Researcher: The surface this binder covers is a helix and its neighbouring loops on a bacterial citrate lyase acyl carrier protein.

The target sequence: MIGSKGVVMEIQKTASAGTTEKCDCLVTVSTGSGGRTVELKSKVLYEYGDRMVALVHHCLTQMGIQDALVEVEDMGAFDHILVARLQAAVYRSQDKTENIPWGDLLYE

The starting minibinder, 66 residues long: SVFRLIRGVLATGDELSVAALALIIAKRSDKEQIRRLIDFIKKIKISKKHRKEIIRQLKEALKKAN

The two are predicted to dock like this:
């Protein structure tokens, strides 16, 4: 089931949120090639990479996104930071600036 | 503290990320914590539009919290 019942708002354009500063991450989303691809570049804690990739896929599922390339450059971000930056990037990619369902899609 | 985390994100100038983070935190918070978060959002330097929307959604989260 997609969010907002009956309407799927896939990634419309490339957009980013975040920084490559310590304890942050830079998340860039763009259109995929018929599926979801997550590319992770972590300079701090590469042993957590599988967990971070799984979290990104989980968030995309909660948002109803089925086609995306998500690139993450991680500098040691907490999970909450990664999720916040991903959500911001997705909404920017859809030019969604009003009535954004902050939080509701990410926890379900 | 969660407030320091939000201030760190705000310092990067991205109010959409601030909104997302505040609501992620609220989902894991009890009523008293959400009330503190509402008071905090009222005090930080963000646009009136984003402040209004974040507070509206924090109040919705408050209704659902323990």

Modeller: All structures and binding effects here are computed, not measured.

Researcher: In the binder's second helix, L21 rests against target H80 and I81. Does L21->H do anything to binding?

Modeller: Yes, it greatly weakens predicted binding, and no reliable placement emerges. A polar ring probably substitutes poorly for leucine's hydrocarbon branches.

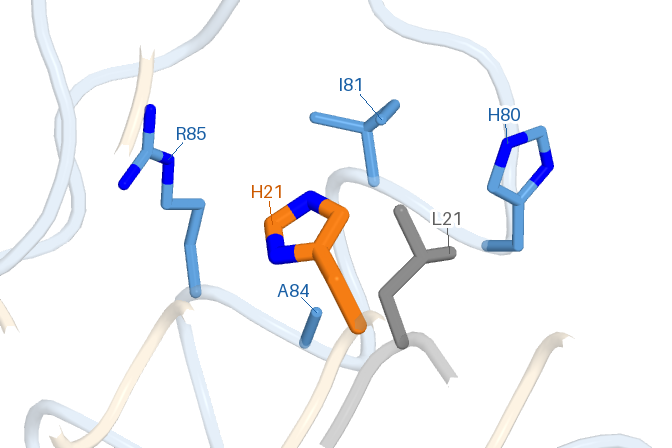
L21->H near target H80 and I81, with the old side chain gray, the new one orange and target residues blue. Each close-up shows one of several predicted models, with close polar atoms joined by dashes; the text goes by what most predictions agree on, which may be fewer bonds.

Researcher: On the same helix, S17 touches and hydrogen-bonds to target R85. Is S17->Y an improvement or a regression?

Modeller: A large predicted regression, with the binder's position uncertain. Tyrosine keeps a hydroxyl, but its ring may not fit where serine does.

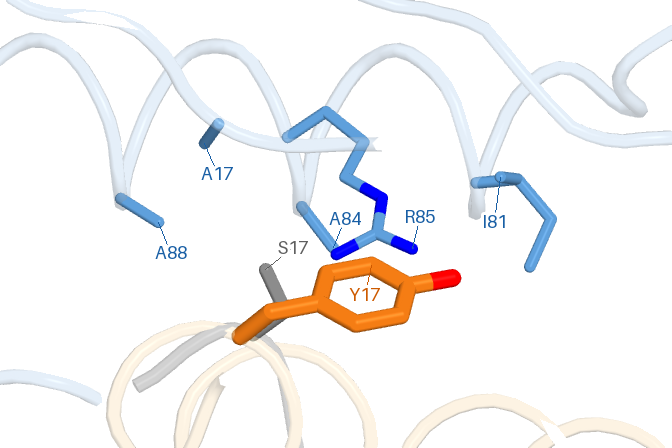
S17->Y beside target A84, R85 and A88.

Researcher: L21->F replaces the leucine against target H80 and I81. Stronger binder or weaker?

Modeller: Much weaker in the prediction, with no dependable docking. Phenylalanine is hydrophobic too, so size or shape seems to matter.

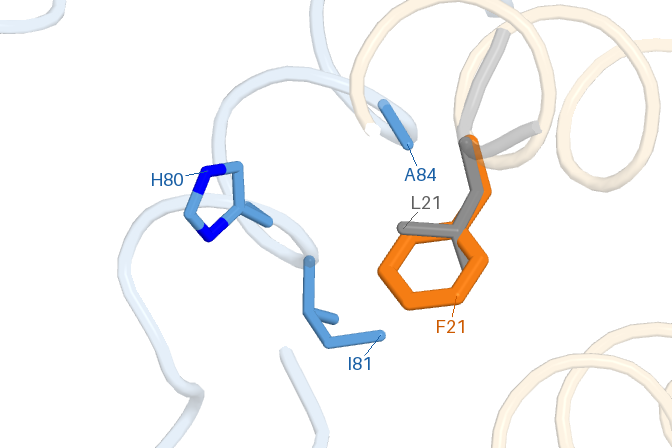
L21->F with target H80, I81 and A84.

Researcher: Is L21->K, at that same contact, beneficial, detrimental or neutral?

Modeller: Predicted to be severely detrimental. The complex has no trustworthy arrangement, perhaps because burying lysine's charge is costly.

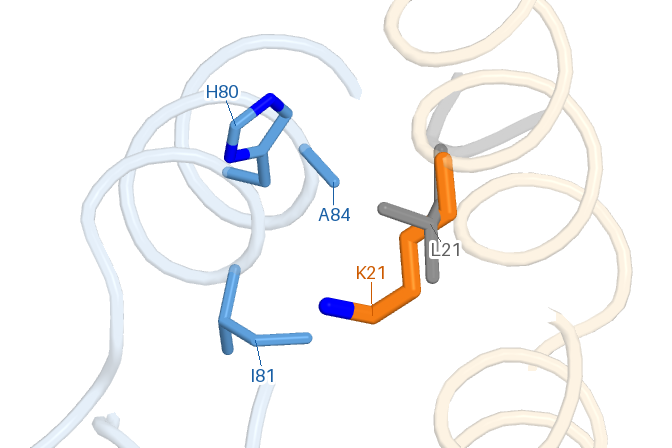
L21->K laid onto the earlier design's pose, near target H80, I81 and A84.

Researcher: D14, in a binder loop, forms salt bridges with target R85 and R92. Is binding impaired by D14->E?

Modeller: Yes, heavily, as modelled. Glutamate keeps the bridge to R92 and touches target A17, but loses the bridge to R85. Its extra carbon likely carries the charge out of position for pairing with both arginines.

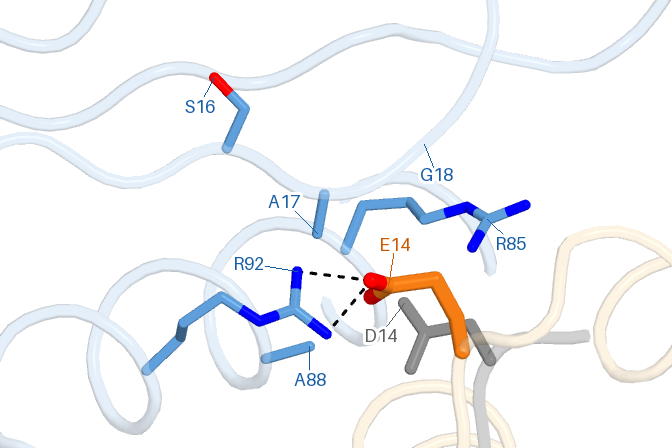
D14->E among target A17, R85 and R92.

Researcher: I24, in the binder's second helix, nestles among target H80, V83, A84 and Y107. Does I24->W affect binding?

Modeller: Yes, it is expected to weaken it. Tryptophan retains H80 and Y107 but loses V83 and A84, suggesting that it cannot settle as close to the target helix.

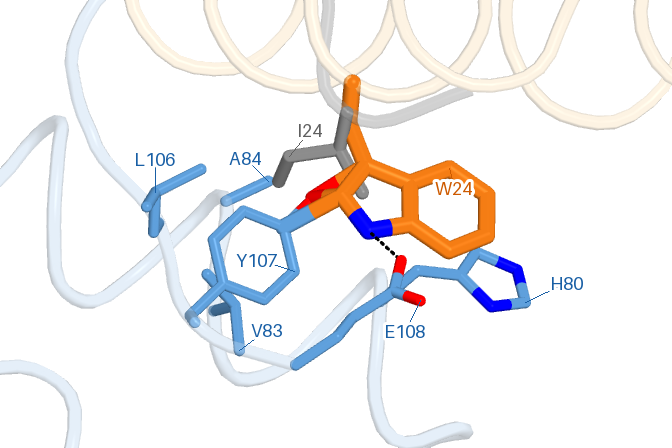
I24->W with target H80, V83, A84 and Y107.

Researcher: L5, in the binder's first helix, leans on target F78. Is L5->V a step forward or back?

Modeller: Neither; it is predicted to perform on par, and leucine stays. Valine leaves F78 and only grazes target H80 and I81, while binder I24 loses its H80 contact. The F78 contact may therefore contribute little.

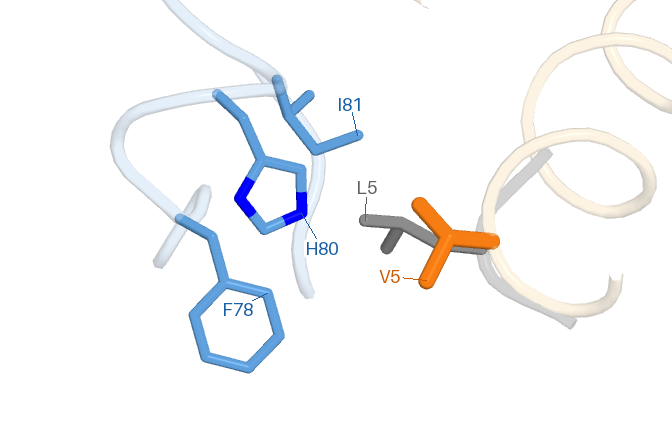
L5->V near target F78, H80 and I81.

Researcher: L21->E puts an acid where leucine meets target H80 and I81. Does that bind more tightly or more loosely?

Modeller: Far more loosely, by prediction, and without a credible bound position. A carboxylate probably gives up water here for little in return.

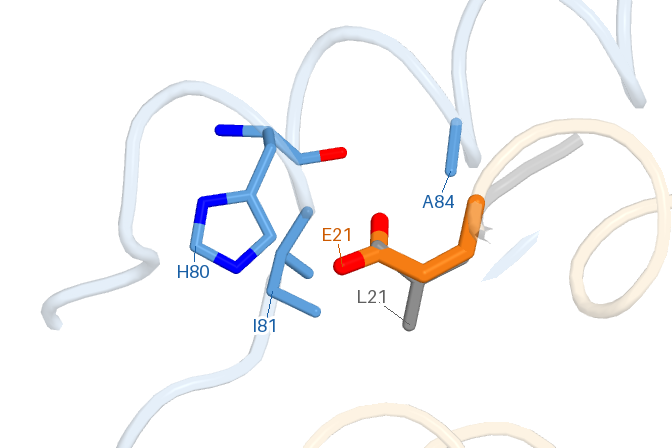
L21->E beside target H80, I81 and A84.

Researcher: What label suits L21->V, at the same spot: helpful, harmful or neutral?

Modeller: Very harmful to computed binding. Valine merely brushes target H80, I81 and A84, so it appears too short to fill the space.

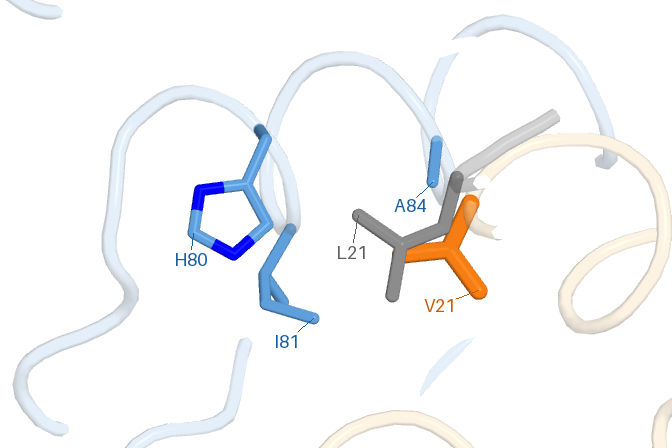
L21->V facing target H80, I81 and A84.

Researcher: I24->F replaces the isoleucine touching target H80, V83, A84 and Y107. Does binding suffer?

Modeller: Yes, predicted binding falls sharply. Of those contacts, only H80 remains. As with tryptophan, a flat, rigid ring seems a poor match for the site.

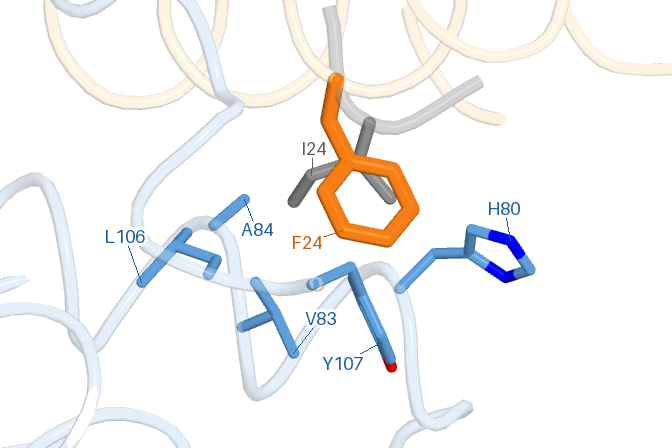
I24->F among target H80, V83, A84 and Y107.

Researcher: L21->I swaps the leucine against target H80 and I81 for its isomer. Does that make any difference?

Modeller: Yes, modelled binding weakens, though less than with valine. Isoleucine keeps H80 but trades I81 for target A84. With size unchanged, the position of the branch is the likely cause.

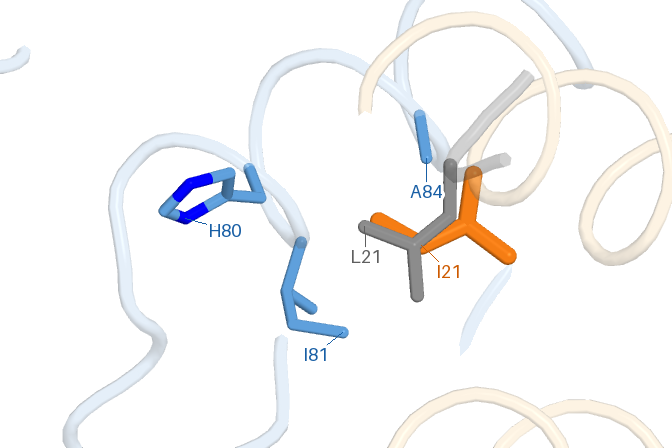
L21->I with target H80, I81 and A84.

Researcher: K27, in the binder's second helix, only skims target Y107. Is K27->H an improvement or a regression?

Modeller: A predicted improvement, making this the best design so far. Histidine lies against target G103 and D104, although binder K49 loses its salt bridge to target E98. The compact ring may sit on this loop better than flexible lysine does.

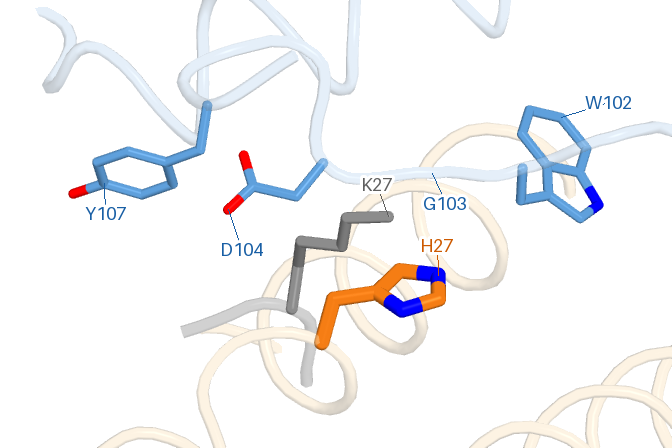
K27->H near target G103, D104 and Y107.

Researcher: With H27 carried forward, neighbouring R28 contacts target D104 and forms a salt bridge with it. Does R28->F give a stronger binder or a weaker one?

Modeller: Neither; expected binding is about equal, so arginine stays. Phenylalanine instead meets target H80 and Y107, and that aromatic packing may offset the lost charge pair.

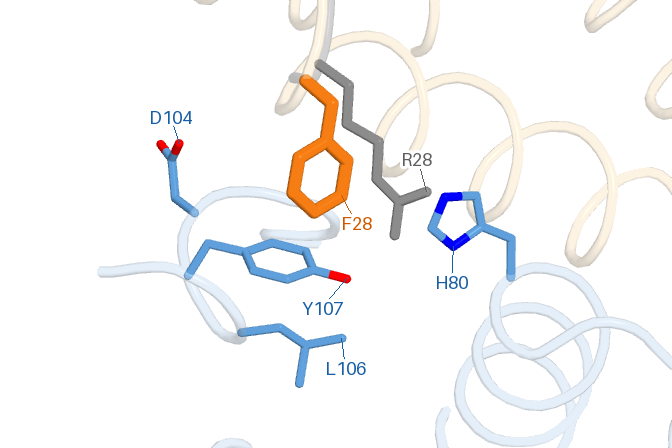
R28->F with target H80, D104 and Y107.

Researcher: S17->Q replaces the serine hydrogen-bonded to target R85. Beneficial, detrimental or neutral?

Modeller: Strongly detrimental in the prediction, leaving the docking unresolved. Glutamine, like tyrosine, can hydrogen-bond but is larger than serine, which suggests that space is limited.

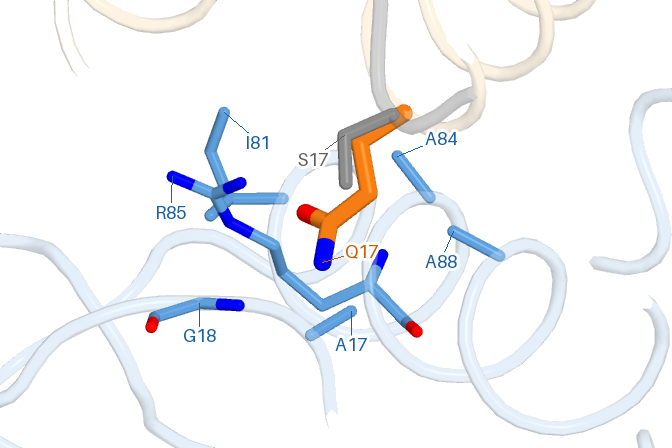
S17->Q laid onto the earlier design's pose, near target A84, R85 and A88.

Researcher: L23, in the binder's second helix, rests on target W102. Does L23->N impair binding?

Modeller: Not at all; predicted binding is enhanced, and N23 joins H27 in the best design so far. Asparagine also rests on W102, so this contact does not explain the gain.

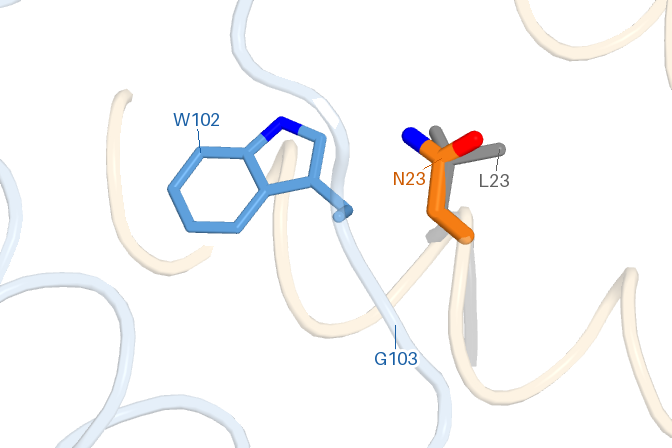
L23->N beside target W102 and G103.

Researcher: In that design, does L21->Q, replacing the leucine against target H80 and I81, alter binding?

Modeller: Yes, computed binding drops steeply. Glutamine touches target H80 and A84 but not I81, and binder R28 loses contact with target L106. A polar amide probably cannot reproduce leucine's nonpolar fit.

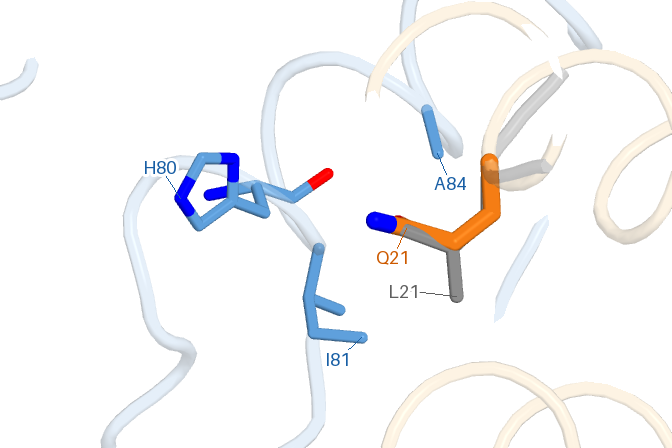
L21->Q near target H80, I81 and A84.

Researcher: And is L21->S, at that same contact, a gain or a loss against the best design so far?

Modeller: A large predicted loss. Serine hydrogen-bonds to target H80, but that apparently cannot repay the missing packing.

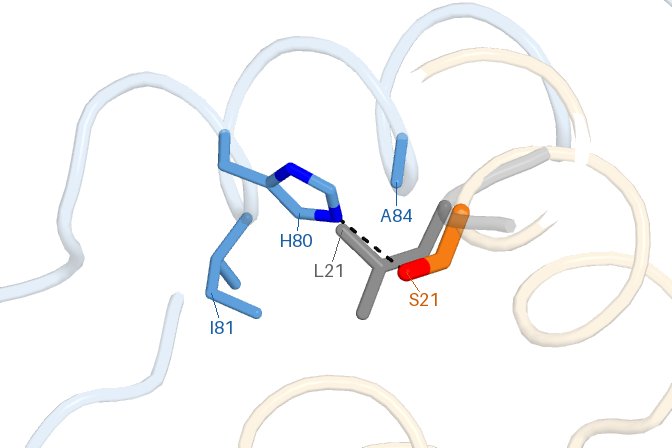
L21->S with target H80, I81 and A84.

Researcher: Which design comes out best overall?

Modeller: The one carrying K27->H + L23->N, predicted to bind far better than the start, with a confidently modelled interface.

Its sequence: SVFRLIRGVLATGDELSVAALANIIAHRSDKEQIRRLIDFIKKIKISKKHRKEIIRQLKEALKKAN

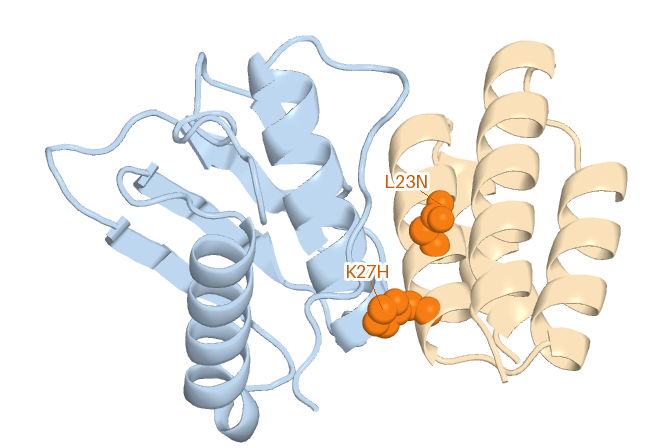
The whole final complex, with the target pale blue, the binder pale orange and the side chains from K27->H + L23->N as orange spheres.

Researcher: What does this target want from a binder?

Modeller: The predictions favor a helix with closely fitting aliphatic side chains: leucine at binder position 21, against target H80 and I81, and isoleucine at 24, against target H80, V83 and A84. They also favor short polar groups, with binder S17 hydrogen-bonding to target R85 and binder D14 bridging target R85 and R92.

Along the target loop holding W102 and D104, they prefer asparagine at binder position 23 and histidine at 27. Binder positions 5 and 28 look more forgiving, each on the evidence of one alternative.

The changes to avoid, by these predictions, are aromatic rings at 24, bulk at 17, a longer acid at 14, and polar, charged, aromatic, smaller or differently branched replacements for leucine at 21.